# Nanobody design against a molybdopterin synthase sulfur carrier subunit

The target was the sulfur carrier subunit of molybdopterin synthase from an Actinomycetes bacterium, a small protein involved in making the molybdenum cofactor.

Target sequence: MQQVQVHLFAGARATSSDVIEVSPGTLTSVLEQCIAKYPSLSQAIPQCAYLVNGLTCGDMEQEISAGSRVDVLPRFAGGA

The binder was a 117-residue nanobody, numbered here sequentially along its chain rather than by an antibody convention.

Starting sequence: QVQLQESGGGLVQPGGSLRLSCAASGSISSRKIMGWYRQAPGKQREPVAISFSSGSLWYAEPVKGRFTISRDNAQNKVYLQMNSLKPEDTAVYYCWLLQFSRRLFSWGQGTQVTVSS

The two are predicted to dock like this:
Amino acid sequence: MQQVQVHLFAGARATSSDVIEVSPGTLTSVLEQCIAKYPSLSQAIPQCAYLVNGLTCGDMEQEISAGSRVDVLPRFAGGA
Amino acid sequence: QVQLQESGGGLVQPGGSLRLSCAASGSISSRKIMGWYRQAPGKQREPVAISFSSGSLWYAEPVKGRFTISRDNAQNKVYLQMNSLKPEDTAVYYCWLLQFSRRLFSWGQGTQVTVSS
């Protein structure tokens, strides 16, 4: 399958599948497609951290290739 | 910094229509998602309609065919035309705006819509 797999943790989504498949594009486009499928994510997703193939990505214009994995994680201040 | 101000709410009979407006001011990207949430008393907020930066639109099932979202990018406004209103549409309606490149989600104070005979 030539899609991008987006893995959501429970903090980003309360009640459905942990994985969304979307078309390749910029990180912004990938995240907008997630909101199109699950609109309640519109408030949570912008506040999350993003990993692209296991590496932190802060560049919202980075191109995300087919077959990539994107992890959407809650931002933690960490345990103190 | 973005401020949103809703208007156009009110009391209307079932079957009637209302047009909500939302004006956005401040530093606003040309690439933005705009939409409407609503919250009825005692319930959680639920999404109503979304206008994506691509031009694609989304509507919640209860409002499909009755509500239309539109936007005026030159004036940074978004509208919700609500037709064939039902008592279950009674809620406070909130305009919102999402700018991914700025990691910024903004929403207004809401406007009350009441559908009652």
């Amino acid at each position: 399958m030539q899609q991008v797999q987006v893995h959501l943790f429970a903090g980003a989504r309360a009640t459905s599948s942990d994985v969304i498949e979307v078309s390749p594009g910029t990180l912004t486009s990938v995240l907008e497609q997630c909101i199109a499928k699950y609109p309640s994510l519109s408030q949570a997703i912008p506040q999350c951290a993003y990993l692209v193939n296991g590496l932190t990505c802060g560049d919202m214009e980075q191109e995300i290739s087919a077959g990539s994995r994107v992890d959407v994680l809650p931002r933690f201040a960490g345990g103190a | 910094q973005v401020q949103l101000q809703e208007s156009g709410g009110g009391l209307v009979q079932p079957g009637g229509s209302l047009r909500l407006s939302c004006a956005a001011s401040g530093s606003i990207s040309s690439r933005k998602i705009m939409g409407w949430y609503r919250q009825a008393p005692g319930k959680q907020r639920e999404p109503v309609a979304i206008s994506f930066s691509s031009g694609s639109l989304w509507y919640a099932e209860p409002v499909k065919g009755r509500f239309t979202i539109s936007r005026d990018n030159a004036q940074n406004k978004v509208y919700l035309q609500m037709n064939s209103l039902k008592p279950e549409d009674t809620a406070v309606y909130y305009c919102w705006l999402l700018q991914f490149s700025r990691r910024l989600f903004s929403w207004g104070q809401g406007t009350q819509v009441t559908v009652s005979s």

The site was a largely helical face of the target, running from Thr28 to Pro46, together with nearby Cys48, Met60 and Arg75. The nanobody met it with its three CDR loops and several framework residues. All structures and effects on binding described here were computed, and none has been tested experimentally.

## CDR contacts along the helical face

The first design combined Ile33Lys, Phe52Val, Leu98Lys and Phe105Ile and was predicted to be harmful to binding. In the starting nanobody, Ile33 lay against target Glu32, Phe52 against Ile35 and Ala36, Leu98 against Pro46, and Phe105 against Ser42 and Gln43. The variant could not be placed reliably on the target. Two hydrophobic side chains had become charged and two had shrunk, so the loss could not be assigned to any one mutation.

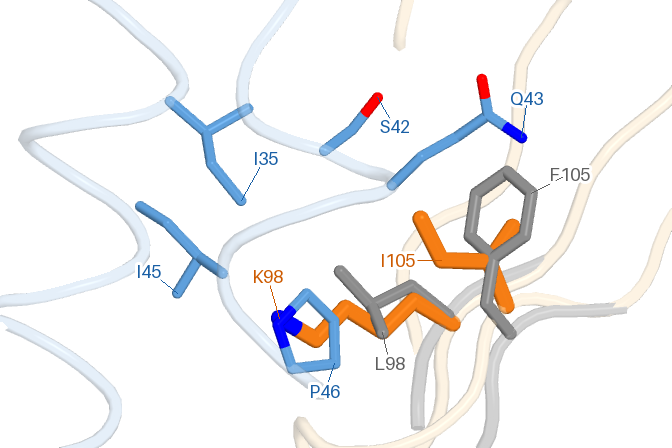
Phe105Ile and Leu98Lys, overlaid on the earlier pose near target Ser42, Gln43 and Pro46, with old side chains in gray, new ones in orange and target residues in blue. Here and below, any dashes link polar atoms that lie close in one sampled model; some don't hold up in repeat predictions, and the text doesn't count them.

Leu98Arg, made alone in CDR3, was also predicted to be harmful. Leucine had rested on the nonpolar ring of target Pro46, whereas the arginine variant had no dependable binding mode. A long, charged side chain was probably a poor partner for that surface.

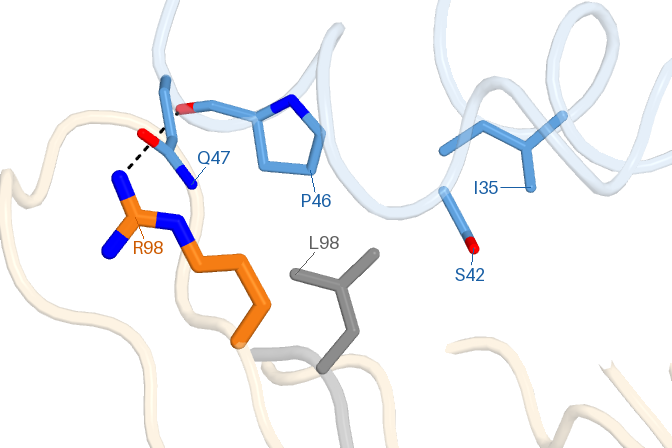
Leu98Arg with target Ile35, Ser42, Pro46 and Gln47.

Phe52Val, in CDR2, had a harmful predicted effect. The phenyl ring had covered target Ile35 and Ala36, and without it the position of the nanobody became uncertain. Valine is hydrophobic too, but may have been too short to reach this patch.

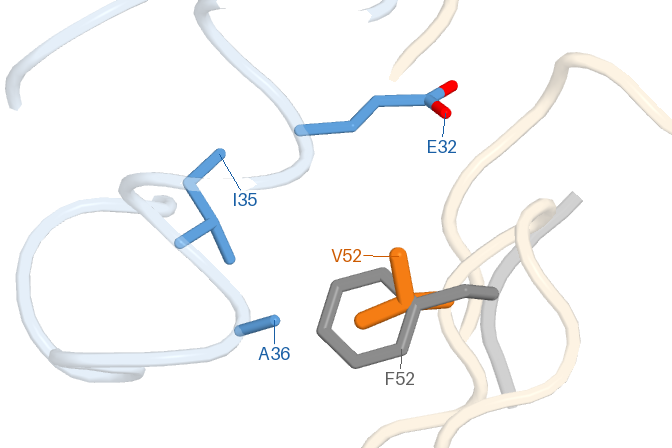
Phe52Val with target Glu32, Ile35 and Ala36.

Two residues along, Ser54Gly was predicted to be harmful. The binder's serine had only grazed target Glu32, so lost contact hardly explained why the variant lacked a reliable pose. Glycine may have made CDR2 more flexible.

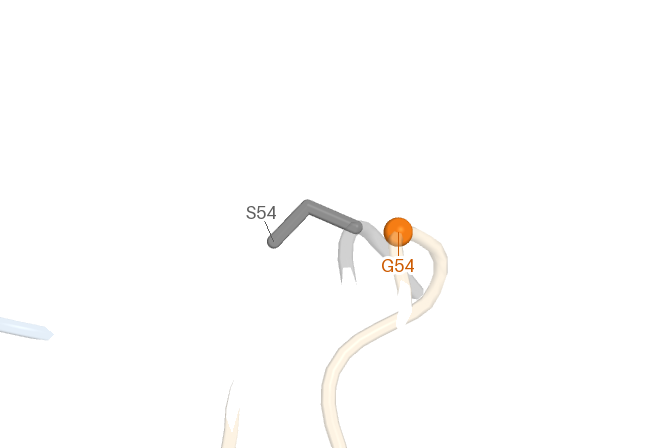
Ser54Gly, with no target residue near enough to be drawn.

In CDR1, Arg31Tyr was predicted to be harmless, leaving binding about unchanged. The arginine had no consistent partner, while the tyrosine lay against target Thr28 and Glu32 and formed a hydrogen bond to Glu32. These added contacts brought no clear gain, and the starting sequence remained the best design so far.

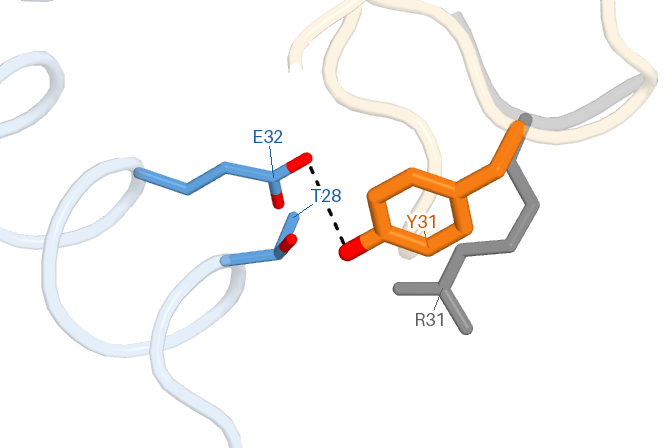
Arg31Tyr with target Thr28 and Glu32.

## CDR3 and its neighbors, from Thr28 to Arg75

Together, the CDR3 mutations Trp96Met, Leu98Phe, Phe100Tyr and Phe105Leu were predicted to be harmful. The original residues had formed a hydrophobic surface facing target Ser42, Gln43 and Pro46, with Phe100 extending toward Leu31, Ile35 and Met60. No convincing complex emerged once this surface was reshaped, and the individual effects could not be separated.

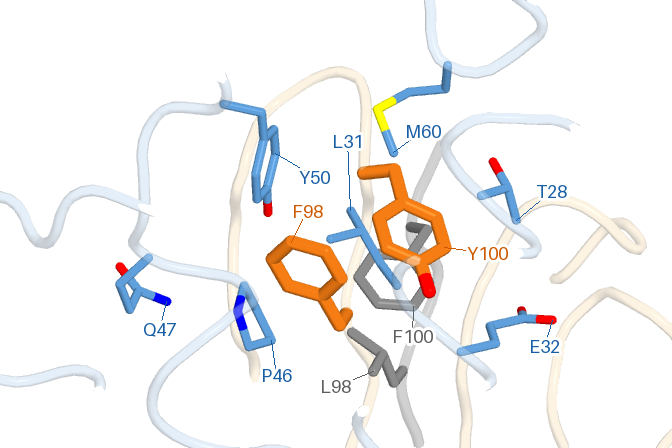
Phe100Tyr and Leu98Phe with target Thr28, Leu31, Glu32, Pro46 and Met60.

Phe100Leu on its own was predicted to be very helpful. The phenylalanine had contacted target Thr28, Leu31, Glu32, Ile35, Ile45, Pro46 and Met60. Leucine kept only Thr28 and Met60, while the binder's Leu98 gained a contact with Ser42. The smaller side chain may have let CDR3 settle more comfortably, showing that a wider spread of contacts need not mean a better fit. This became the best design so far, and later designs retained Leu100.

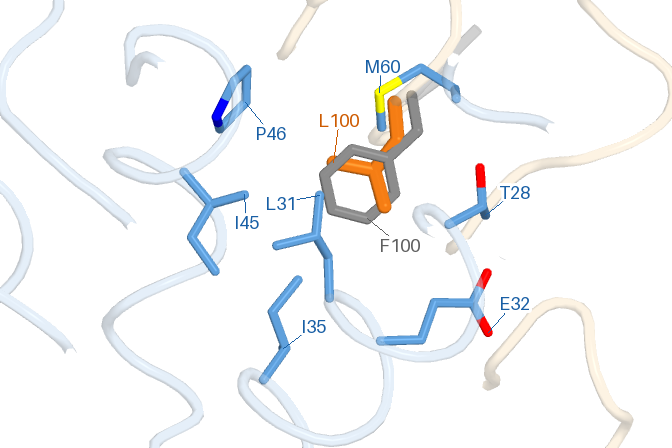
Phe100Leu with target Thr28, Leu31, Ile35, Ile45 and Met60.

On this new background, Arg103Trp was predicted to be very harmful. The binder's arginine had formed hydrogen bonds to the backbone of target Pro46 and Cys48 and had lain against Pro46, Tyr50 and Arg75. The tryptophan variant had no well-defined pose. Although it removed a positive charge close to Arg75, the rigid ring probably could not reproduce those backbone bonds.

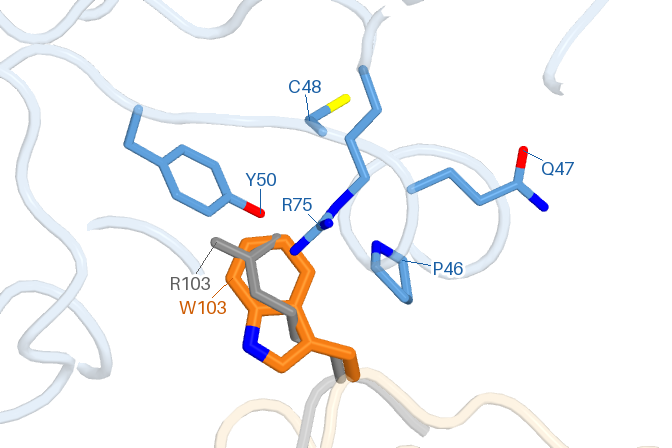
Arg103Trp with target Pro46, Cys48, Tyr50 and Arg75.

Large predicted harm also followed Trp96Leu. Tryptophan at the base of CDR3 had contacted target Ser42, and the leucine variant could not be positioned with confidence. That contact alone seemed too modest to explain the loss, so the ring may also have supported the shape of the loop.

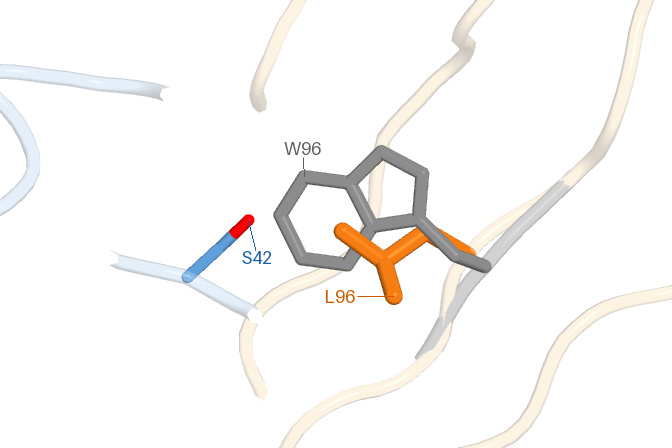
Trp96Leu, overlaid on the earlier pose beside target Ser42.

The combination of Arg31Lys, Ser54Asn, Leu98Phe and Ser101Phe was predicted to be very harmful. In the best design so far, Arg31 formed a salt bridge with target Glu61 and Leu98 lay against Ser42 and Pro46, while Ser54 and Ser101 only brushed Glu32 and Met60, respectively. The variant gave no reliable complex. The two new rings might have crowded CDR3, but neither mutation was examined alone.

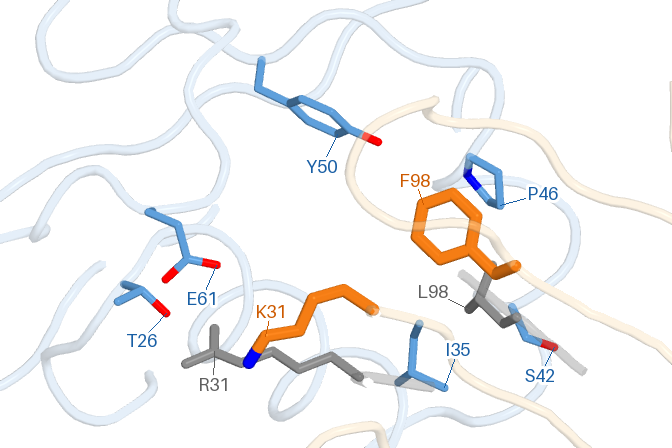
Leu98Phe and Arg31Lys with target Ser42, Pro46, Tyr50 and Glu61.

Arg103Tyr was predicted to be harmful. The tyrosine lay against target Met60 and Arg75 but lost arginine's hydrogen bonds to the Pro46 and Cys48 backbone. Taken with the tryptophan result, this suggested that those bonds were worth more than relief of the repulsion from Arg75.

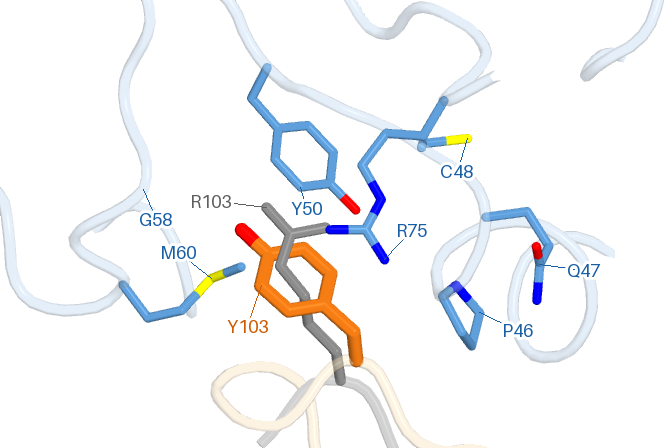
Arg103Tyr with target Pro46, Cys48, Met60 and Arg75.

## The Pro39, Glu32 and Gln43 surfaces

In CDR2, Trp58Met was predicted to be highly harmful. Both side chains contacted target Pro39, so a change of partner did not account for the result. Aromatic faces often stack well on proline, and a flexible methionine may have been a poor substitute.

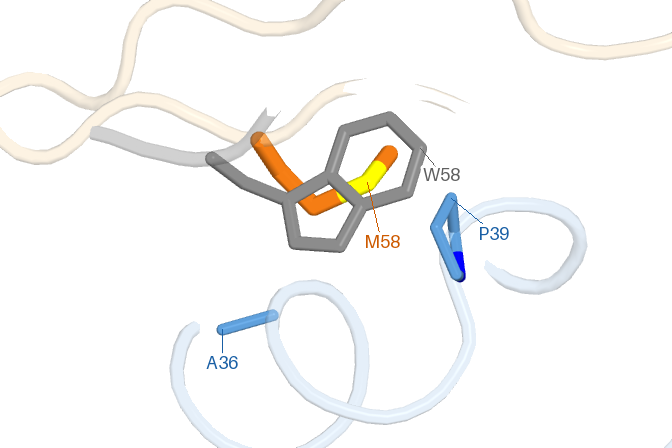
Trp58Met with target Ala36 and Pro39.

Arg31Leu, Ser53Val, Leu57Thr and Trp58Tyr were introduced together and predicted to be helpful. Leu31 gave up the salt bridge to target Glu61 and only skimmed Thr28, Met60 and Glu61. Where Ser53 had formed a hydrogen bond to Glu32, Val53 rested against Thr28 and Glu32 and bonded to Glu32 through the backbone. Position 57 had no consistent contact before or after, and Tyr58 kept an aromatic ring on Pro39.

Elsewhere in the binder, Ser54 gained a backbone hydrogen bond to Glu32, framework Tyr37 switched its hydrogen bond from target Ser42 to Gln43, and Arg103 lost contact with Tyr50. A closer fit around Glu32 was a plausible source of the gain, though no single mutation could be credited. All four were carried forward in the new best design so far.

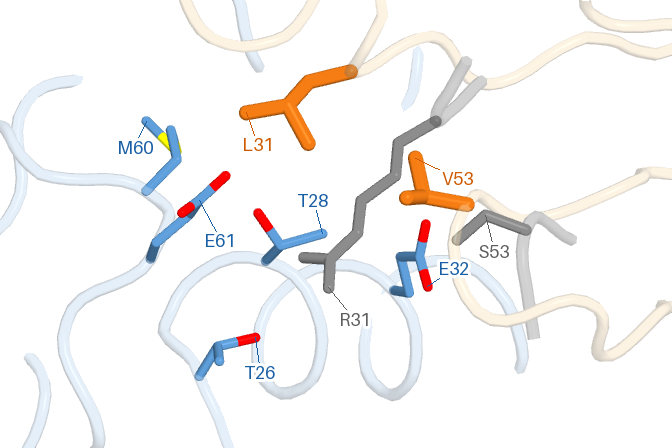
Ser53Val and Arg31Leu with target Thr28, Glu32, Met60 and Glu61.

Phe105Leu, this time alone, was predicted to be harmful. Phenylalanine had spanned target Ser42 and Gln43, but leucine reached only Gln43, and the binder's Tyr37 lost its hydrogen bond to that residue. The broader ring probably helped to seat this part of the interface.

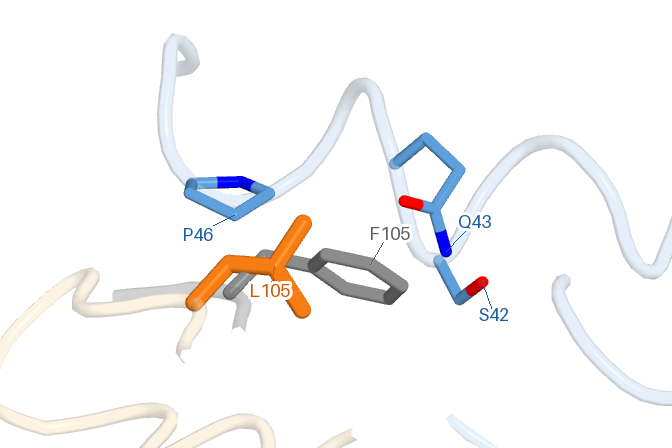
Phe105Leu with target Ser42, Gln43 and Pro46.

A design carrying Ser54Asp, Tyr58Arg, Leu98Phe and Phe105Tyr was predicted to be very harmful. It altered the binder's contacts with target Glu32 (Ser54), Pro39 (Tyr58), Ser42, Ile45 and Pro46 (Leu98), and Ser42 and Gln43 (Phe105), and left the pose unresolved. An acid beside Glu32 and the loss of the ring on Pro39 were both possible causes. Every design containing Phe98 had fared badly, but always in the company of other mutations.

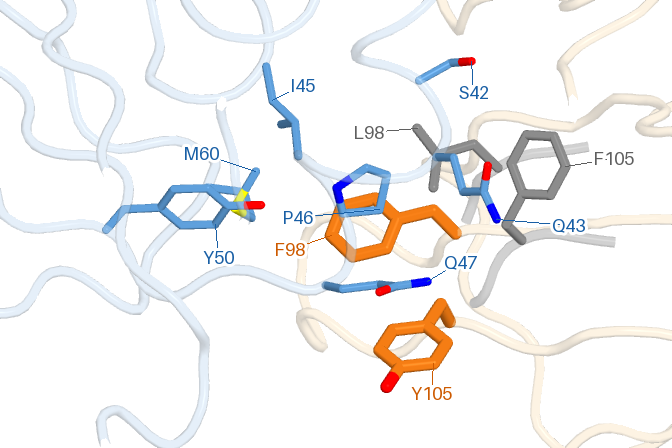
Leu98Phe and Phe105Tyr with target Ser42, Gln43, Ile45 and Pro46.

## Loop contacts around the site

Ser54Gly, repeated on the current background, was again predicted to be harmful. Serine's backbone hydrogen bond to target Glu32 gave way to a marginal contact. Glycine has the backbone groups needed for that bond, so a looser CDR2 was the likelier explanation, and one that fitted the earlier result as well.

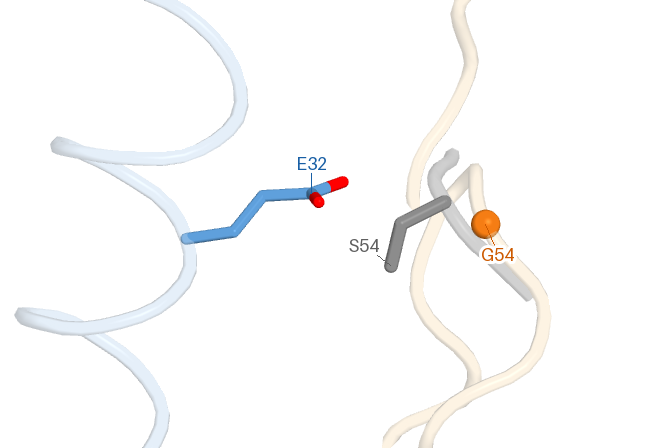
Ser54Gly with target Glu32.

In CDR3, Ser101Thr was predicted to be helpful. Serine had scarcely reached target Met60, whereas threonine sat firmly against it. The added methyl group probably supplied nonpolar contact while preserving a small, hydroxyl-bearing side chain. The mutation was kept in the best design so far.

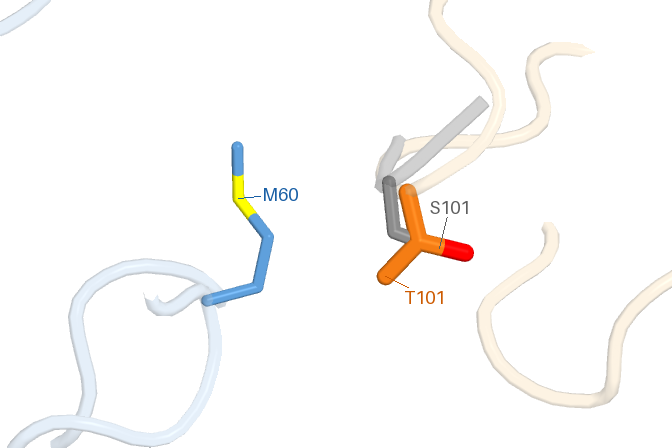
Ser101Thr with target Met60.

Combining Leu31Ile, Tyr58Phe, Leu104Val and Phe105Ser was predicted to be very harmful. The binder's Leu31 and Leu104 had made only glancing contacts, whereas Tyr58 had covered target Ala36 and Pro39, and Phe105 had covered Ser42, Gln43 and Pro46. No trustworthy pose was obtained. Phe105Ser was the most drastic change and a reasonable suspect given the Phe105Leu result, but its effect was not isolated.

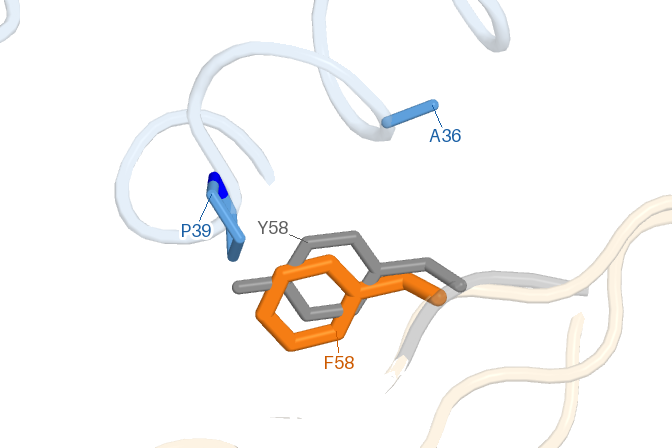
Tyr58Phe with target Ala36 and Pro39.

## The resulting interface

The best design overall carried Arg31Leu, Ser53Val, Leu57Thr, Trp58Tyr, Phe100Leu and Ser101Thr. It was predicted to bind far better than the starting nanobody, although confidence in its modeled interface was only moderate.

Final sequence: QVQLQESGGGLVQPGGSLRLSCAASGSISSLKIMGWYRQAPGKQREPVAISFVSGSTYYAEPVKGRFTISRDNAQNKVYLQMNSLKPEDTAVYYCWLLQLTRRLFSWGQGTQVTVSS

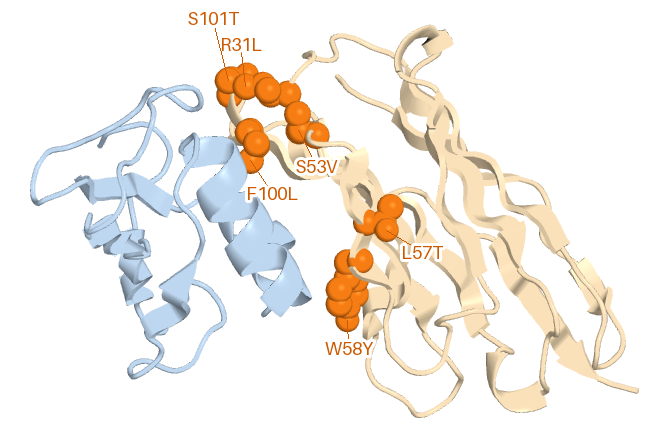
The whole final complex, with the target in pale blue, the nanobody in pale orange and side chains that differ from the start as orange spheres.

The predictions favored a binder that covered the helical face with aromatic side chains: Phe52 on target Ile35 and Ala36, tryptophan or tyrosine at position 58 on Pro39, Trp96 on Ser42, and Phe105 across Ser42, Gln43 and Pro46. More compact side chains suited the neighboring positions, with Leu98 on Ile45 and Pro46, Leu100 between Thr28 and Met60, and Thr101 against Met60. The preferred polar contacts ran from the backbone of CDR2 around Val53 to target Glu32, from Tyr37 to Gln43, and from Arg103 to the backbone of Cys48, despite the nearby Arg75. Binder position 31 appeared comparatively tolerant.

The predictions argued against replacing the rings at binder positions 52, 58, 96 and 105 with smaller aliphatic side chains. They also disfavored a positive charge at 98, glycine at 54, a ring as bulky as phenylalanine at 100, and an aromatic residue in place of Arg103.